Q: What surface of the target does this binder cover? The target is a SaV-like protein, and the binder is a nanobody, numbered sequentially along its chain rather than by an antibody scheme.

Target: MKAMDLDFDMALAAARLMESEGGSFAGHIARAFYVADSTNRERLLTAFDDLFCKFYRQYRIDQLTKGESK

Starting nanobody: EVQLVESGGGLVQPGGSLRLSCAASGVKYRAEIVGWFRQAPGKGREFVATHLWSSSDERTNYADSVKGRFTISRDNAGNSVYLQMNSLRAEDTAVYYCLFDVRISRTPADYTNYWGQGTQVTVSS

Modelled complex:
């Protein structure tokens, strides 16, 4: 899976975790993603593919492990 | 059709060990996330362990109540997942369910959850 395969809501879920649970660099990338236009979002997702994918996988784990039946 | 079959449950005394297995069939793509959950009588299903394996990203997570006692693993093909349970306690008594978060199509990021039918673990003297 590539970060470019994430739709906007999926990429935003990853970015929120980058900000809340990542280091300061990941947090700055997330903040850039929040304000980027579509062209710059694609640049960020391409440049930081591994970072966005890592935190989207964390988001999936969090959804499974919240202790709520879903 | 994807099917998951748990095995290895049983009755064991406190301090004992059990090894649970979960075999998946009908899986077209190796699951990135597999895990174990449990449900005690009268309670909701709770997280026990997960194993994430995607390219270079490999992580395990455990519930605080089982850390240091339980170990999740899977075979190299990723079609079977295991839970080694050591130093078992009465509060570990539950039905244990395996989980596979499976890619279901060629569409990227198209995942769904499959659950096994459960295997009973009873820890009693």
């Amino acid at each position: 899976m590539k970060a470019m395969d994430l739709d906007f809501d999926m990429a935003l879920a990853a970015a929120r975790l980058m900000e809340s649970e990542g280091g300061s660099f990941a947090g700055h990338i997330a903040r850039a993603f929040y304000v980027a236009d579509s062209t710059n979002r694609e640049r960020l997702l391409t440049a930081f593919d591994d970072l966005f994918c890592k935190f989207y996988r964390q988001y999936r784990i969090d959804q499974l492990t919240k202790g709520e039946s879903k | 059709e994807v099917q998951l079959v748990e095995s290895g449950g049983g009755l064991v005394q406190p301090g004992g060990s059990l090894r649970l297995s979960c075999a998946a069939s009908g899986v077209k793509y190796r699951a990135e996330i597999v895990g174990w959950f449990r449900q005690a009588p009268g309670k909701g299903r709770e997280f026990v362990a997960t194993h994430l394996w995607s390219s270079s990203d490999e992580r395990t997570n455990y519930a605080d109540s089982v850390k240091g006692r339980f170990t999740i693993s899977r075979d190299n093909a990723g079609n079977s997942v295991y839970l080694q349970m050591n130093s078992l306690r009465a509060e570990d008594t539950a039905v244990y369910y395996c989980l596979f978060d499976v890619r279901i199509s060629r569409t990227p990021a198209d995942y769904t959850n499959y659950w096994g039918q459960g295997t009973q673990v009873t820890v009693s003297s």

A: It covers a helical face and a patch near the target's N-terminus. The helix offers basic Arg57 and Arg60, which form salt bridges with the binder's Glu32, Asp57 and Asp101, and hydrophobic Ile61 and Leu64. The binder's CDR3 loop also reaches the target's Met1 and Asp5. All structures and outcomes here are computed, not measured.

Q: What happens with arginine in place of the binder's Asp110?

A: This CDR3 aspartate has no lasting contact with the target. The mutant is strongly favored by the calculation and becomes the best design so far. Arg110 forms a salt bridge with the target's Asp7. The target's Asp5 loses its packing against Pro108 but gains a salt bridge with the binder's Arg103 and hydrogen bonds with Thr107 and the Ala109 backbone. Removing a negative charge near this acidic patch may matter as much as adding a positive one.

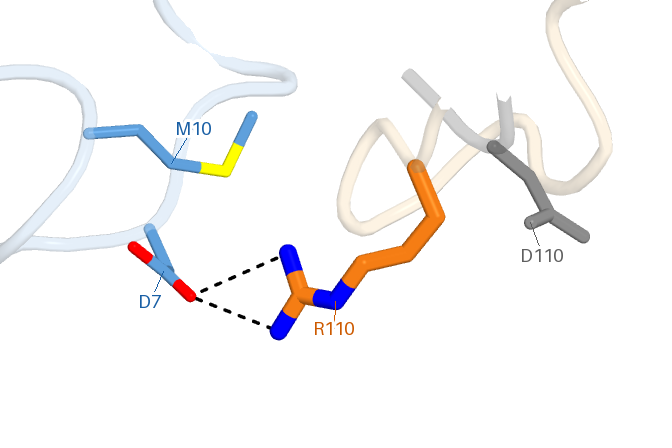
Arginine (orange) in place of the binder's Asp110 (gray), with the target's Asp7 and Met10 in blue. Throughout, dashed lines are the polar contacts of just the one model drawn; the text follows the consensus of the predictions, so the two can differ.

Q: With Arg110 kept, what about asparagine in place of Ser54?

A: Ser54, in CDR2, rests against the target's Arg57. The substitution is predicted to destabilize the complex, so serine stays. Asparagine only grazes that arginine, which suggests that a smaller side chain fits more closely here.

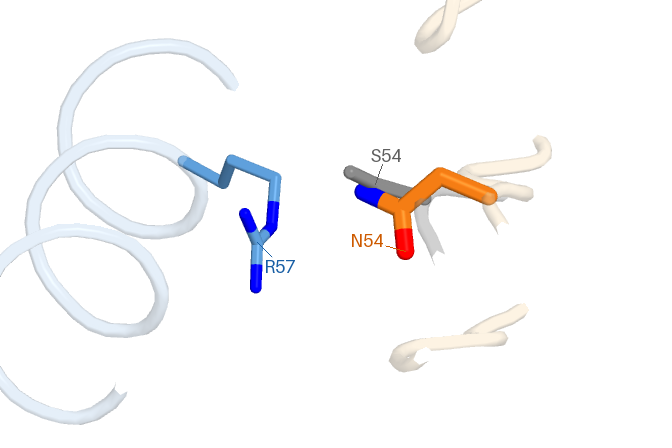
Asparagine in place of Ser54, with the target's Arg57.

Q: And leucine in place of Pro108?

A: This CDR3 proline now just brushes the target's Asp5 and Asp7. The calculation disfavors the mutant, and it is dropped. Leucine makes scant contact with Asp5, and the binder's Thr107 loses its hydrogen bond there, although Ala109 gains contact with the target's Met1. Proline's rigid ring probably helps shape the loop.

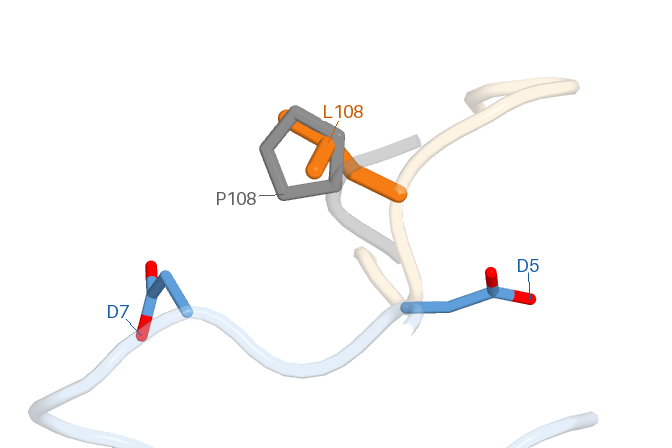
Leucine in place of Pro108, with the target's Asp5 and Asp7.

Q: What if CDR3 has glutamate in place of Asp101, isoleucine in place of Thr107 and glutamine in place of Arg110?

A: Asp101 and Arg110 form salt bridges with the target's Arg60 and Asp7, respectively, and Thr107 hydrogen-bonds to its Asp5. Predicted stability is about the same, so none is kept. Glu101 preserves the bridge to Arg60, and the binder's Tyr111 adds a hydrogen bond there. Ile107 hardly reaches Asp5, Gln110 has no consistent partner, and some packing against the target's Tyr56 and Ile61 disappears. Gains may offset losses, or the bridge to Asp7 may be dispensable.

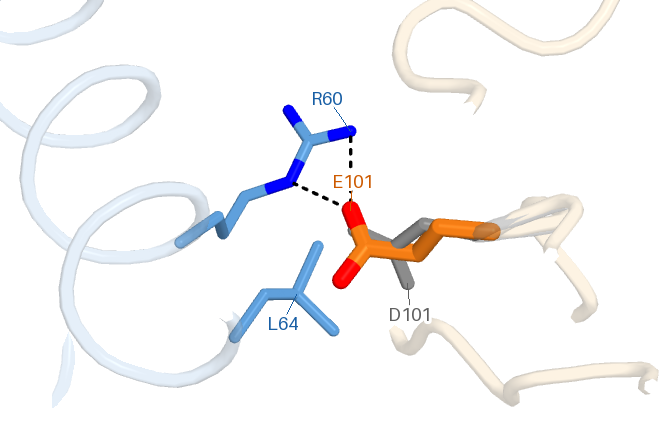
Glutamate in place of Asp101, with the target's Arg60 and Leu64.

Q: How about leucine in place of Glu32, tyrosine in place of Arg106 and glutamine in place of Thr107?

A: Glu32, in CDR1, pairs with the target's Arg60. In CDR3, Arg106 skims the target's Asp5 and Thr107 hydrogen-bonds to it. This mutant is heavily disfavored and is set aside. It yields no reliable bound structure, so its contacts cannot be read. Losing the Glu32 salt bridge is a plausible cause, but no single substitution can be blamed.

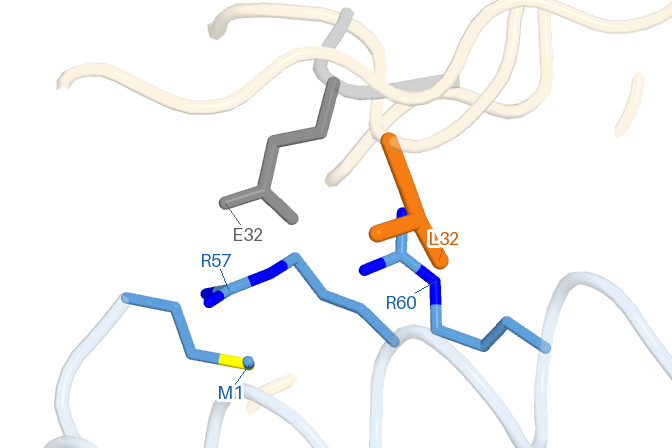
Leucine in place of Glu32, laid onto the earlier design's pose, with the target's Met1, Arg57 and Arg60.

Q: What does glutamine in place of Asp101 do?

A: The aspartate has a salt bridge with the target's Arg60. Replacing it is predicted to stabilize the complex, making this the best design so far. Gln101 hydrogen-bonds to the same arginine, while the binder's Ile33 loses contact with the target's Ile61. The contacts alone do not explain the gain. Perhaps, with Glu32 already supplying a countercharge, a neutral amide costs less to bury.

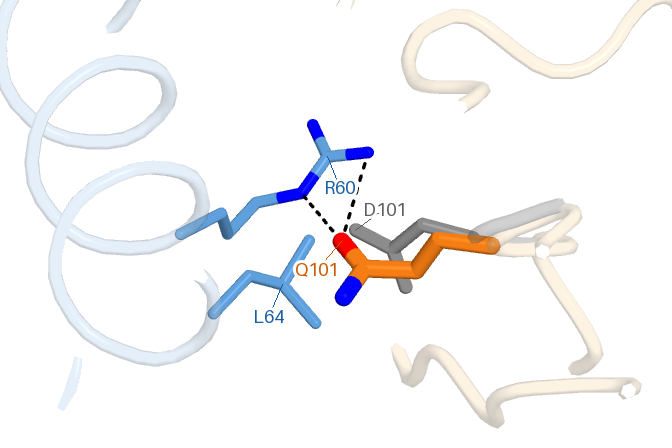
Glutamine in place of Asp101, with the target's Arg60 and Leu64.

Q: Carrying Gln101 and Arg110 forward, what about glutamine in place of Arg103?

A: This CDR3 arginine lies against the target's Met1 and pairs with its Asp5. The calculation shows no clear preference, and arginine stays. Glutamine loses the salt bridge and only brushes Met1, so those contacts seem to add little overall.

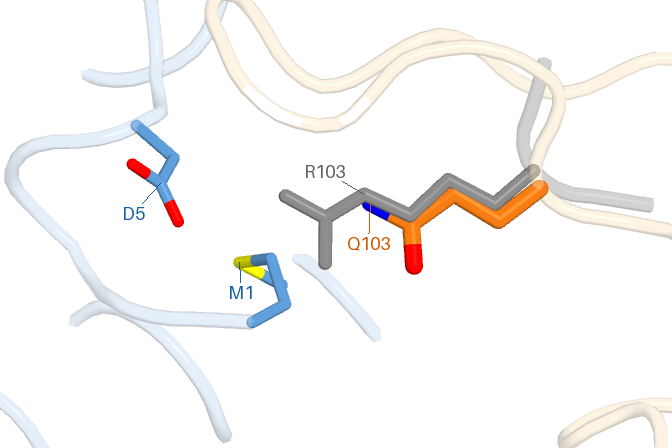
Glutamine in place of Arg103, with the target's Met1 and Asp5.

Q: And glutamine in place of the binder's Asp57?

A: This CDR2 residue both packs against the target's Arg57 and forms a salt bridge with it. The substitution is disfavored and is not retained. Glutamine hydrogen-bonds to that arginine and touches the target's Lys54. The binder's Glu32 picks up the bridge, and Ile33 replaces Leu52 against the target's Ile61. The binder's Arg59 is no longer close to Arg57, but it also loses its hydrogen bond to the Lys54 backbone. The aspartate may organize CDR2 by balancing the two arginines.

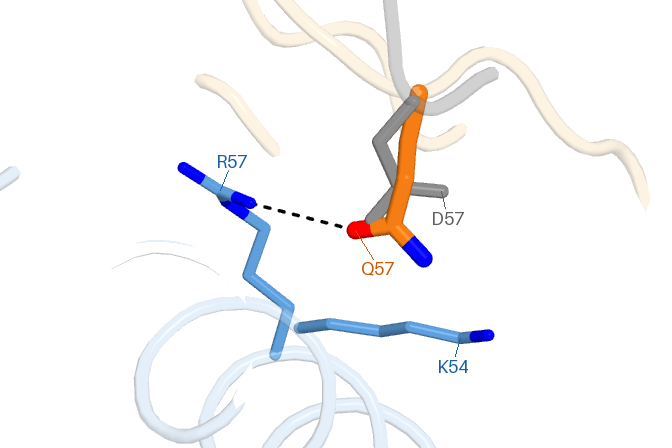
Glutamine in place of the binder's Asp57, with the target's Lys54 and Arg57.

Q: What comes of methionine in place of Leu99, proline in place of Ala109 and phenylalanine in place of Tyr111?

A: All are in CDR3. Leu99 touches the target's Leu64, Ala109 packs against its Asp5 and shares a backbone hydrogen bond with it, and Tyr111 meets its Tyr56 and Arg60. The calculation favors this mutant, which becomes the best design so far.

Met99 and Phe111 stay against Leu64 and Arg60, respectively. Pro109 nestles among the target's Met1, Asp5, Leu6 and Met10, and Pro108 also reaches Met10. The binder's Thr107 trades its hydrogen bond for packing against Asp5, and Arg103 and Arg110 lose their salt bridges. Broader nonpolar contact appears to outweigh the lost polar bonds, though the credit belongs to the three substitutions together.

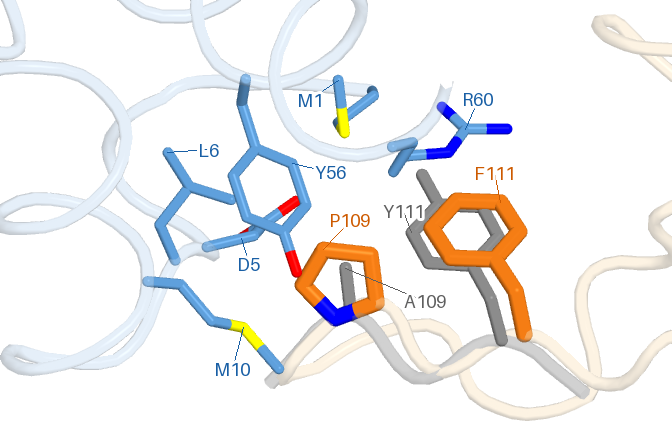
Proline in place of Ala109 and phenylalanine in place of Tyr111, with the target's Met1, Asp5, Leu6, Met10, Tyr56 and Arg60.

Q: With those three kept, how does arginine in place of Thr107 fare?

A: The threonine now leans on the target's Asp5. Predicted stability hardly moves, so it stays. Arginine keeps that packing and adds a salt bridge, whose benefit may be offset by shedding water and restraining a flexible side chain.

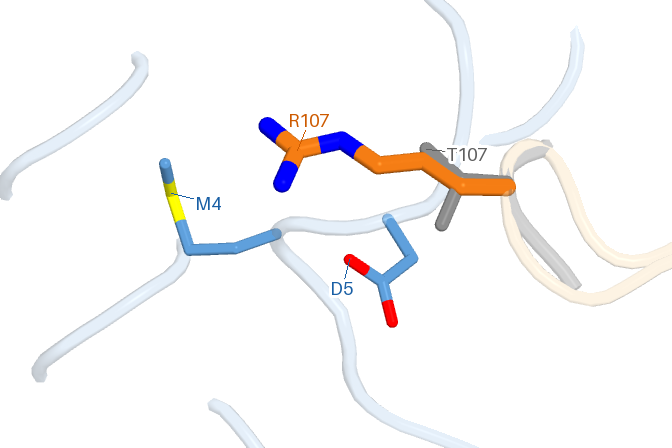
Arginine in place of Thr107, with the target's Met4 and Asp5.

Q: What about glutamine in place of Arg103 in this version of the loop?

A: Here the arginine contacts only the target's Met1. The mutant is neither favored nor disfavored, and is not adopted. Glutamine has no persistent contact with the target, again suggesting that this position contributes little.

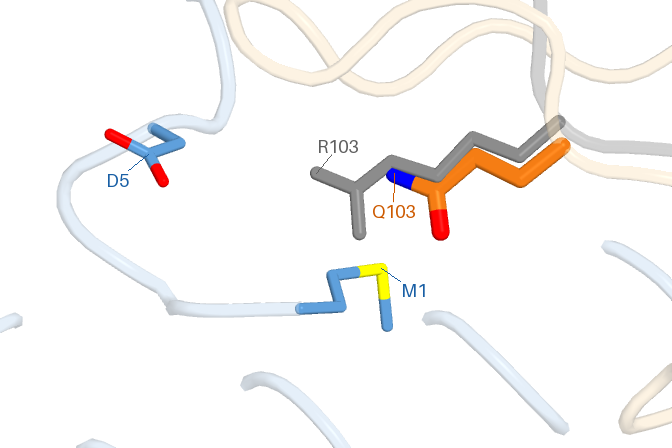
Glutamine in place of Arg103, shown with the target's Met1 and Asp5.

Q: And arginine in place of Gln101?

A: The glutamine hydrogen-bonds to the target's Arg60. Arginine is predicted to destabilize the complex severely, so glutamine remains. The mutant cannot be placed on the target with confidence. A long, positive side chain facing Arg60 would probably bring both repulsion and crowding.

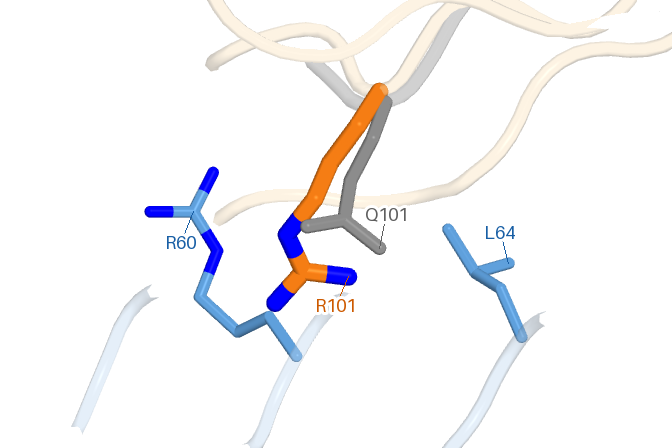
Arginine in place of Gln101, laid onto the earlier design's pose, with the target's Arg60 and Leu64.

Q: What happens with aspartate in place of Ser54?

A: The serine still sits against the target's Arg57. This substitution is disfavored by the calculation and discarded. Aspartate does form a salt bridge with that arginine, while the binder's Arg103 loses contact with the target's Met1. Since the similarly sized asparagine is also disfavored, smallness may count for more than charge here.

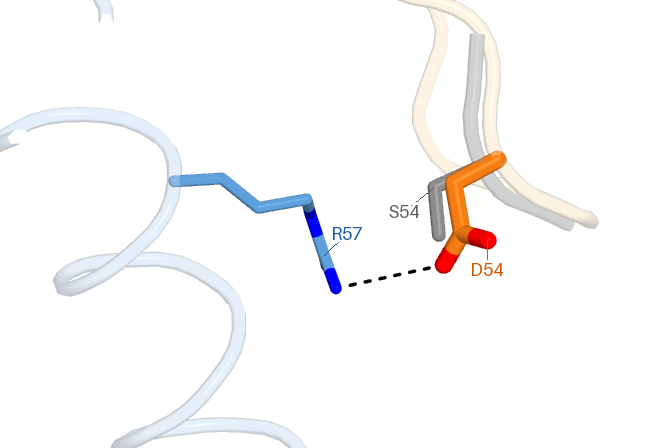
Aspartate in place of Ser54, with the target's Arg57.

Q: How about valine in place of Thr107?

A: Threonine's contact is with the target's Asp5. The prediction is essentially unchanged, and threonine is retained. Valine has a similar shape and makes the same contact, so the hydroxyl seems unnecessary in this loop.

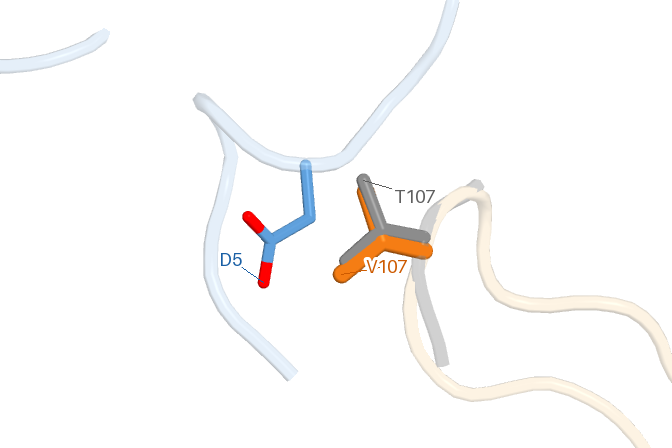
Valine in place of Thr107, with the target's Asp5.

Q: And lysine in place of Arg103?

A: The arginine rests on the target's Met1. The calculation rates the two about equally, so nothing changes. Lysine keeps the charge but scarcely reaches Met1, consistent with a tolerant position at the edge of the interface.

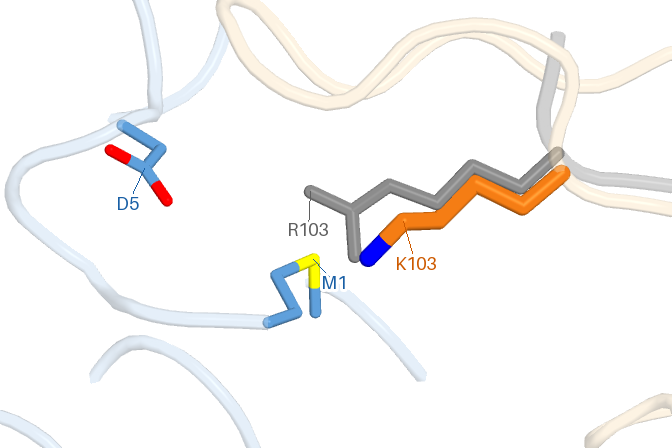
Lysine in place of Arg103, with the target's Met1 and Asp5.

Q: What about valine in place of Ile33, lysine in place of Pro108 and leucine in place of Phe111?

A: Ile33 in CDR1 and Phe111 in CDR3 both press against the target's Arg60, and Pro108 meets its Met10. The combination is strongly disfavored and is dropped. No trustworthy bound arrangement emerges. Smaller side chains around Arg60, a looser loop or a charge beside Met10 could each contribute, but their effects cannot be separated.

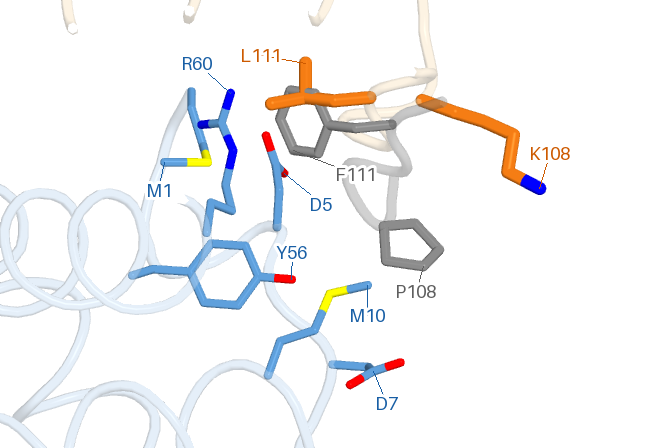
Leucine in place of Phe111 and lysine in place of Pro108, laid onto the earlier design's pose, with target residues including Met10, Tyr56 and Arg60.

Q: And isoleucine in place of Leu52, glutamine in place of Arg103 and arginine in place of Thr107?

A: Leu52, in CDR2, lies across the target's Arg57 and Ile61, while Arg103 touches its Met1 and Thr107 its Asp5. The complex is predicted to be about as stable as before, and the mutant is not kept. Ile52 preserves both contacts, Gln103 disengages, and Arg107 adds a salt bridge to Asp5. The binder's Glu32 gains a bridge to the target's Arg57, and Ile33 and Thr50 reach its Ile61. These extra contacts apparently bring no net benefit.

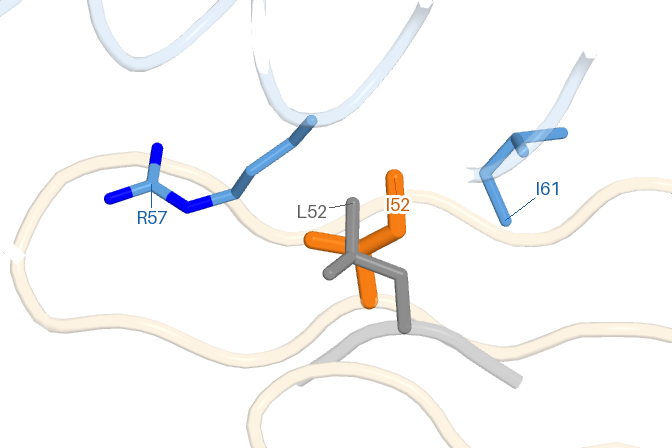
Isoleucine in place of Leu52, with the target's Arg57 and Ile61.

Q: Which design is best overall?

A: It is the one with methionine in place of Leu99, glutamine in place of Asp101, proline in place of Ala109, arginine in place of Asp110 and phenylalanine in place of Tyr111, all in CDR3. The calculation strongly favors it over the starting nanobody, and its interface is predicted with confidence.

Final nanobody: EVQLVESGGGLVQPGGSLRLSCAASGVKYRAEIVGWFRQAPGKGREFVATHLWSSSDERTNYADSVKGRFTISRDNAGNSVYLQMNSLRAEDTAVYYCMFQVRISRTPPRFTNYWGQGTQVTVSS

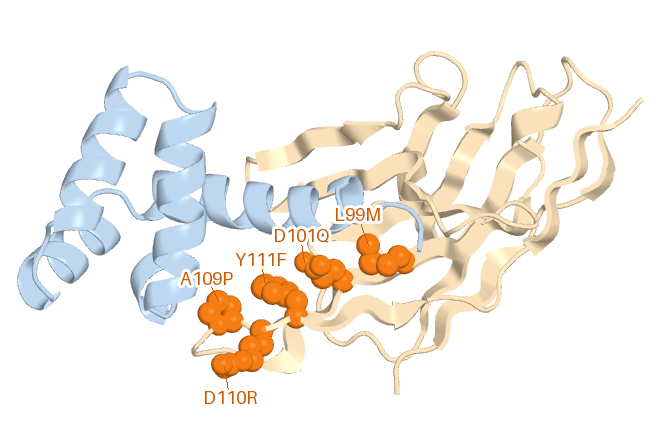
The whole final complex, with the target in pale blue, the binder in pale orange and the side chains that differ from the start as orange spheres.

Q: So what does this target want from a binder?

A: Along the helix, the predictions favor surrounding the target's Arg60 with an acid at binder position 32, a neutral hydrogen-bonding glutamine at 101, and hydrophobic side chains at 33 and 111, though only 101 is tested alone. At the target's Arg57, they favor an acid at binder position 57 and a small serine at 54, with an aliphatic residue at 52 that also covers the target's Ile61. The binder's Met99 and framework Phe37 cover the target's Leu64, Phe47 meets its Thr65, and Arg59 hydrogen-bonds to its Lys54 backbone and Gln58. Those last three binder positions are untested.

At the N-terminal patch, the predictions favor a loop with prolines at 108 and 109 against the target's nonpolar side chains. Replacing the binder's Asp110 with arginine gives the largest predicted gain, although its salt bridge does not persist. Positions 103 and 107 tolerate several side chains.

The predictions argue against arginine at 101, asparagine or aspartate at 54, glutamine at 57, leucine at 108 and aspartate at 110. They also caution against judging by salt bridges alone: adding one can be neutral or disfavored, and exchanging one for a hydrogen bond or closer packing can be favored.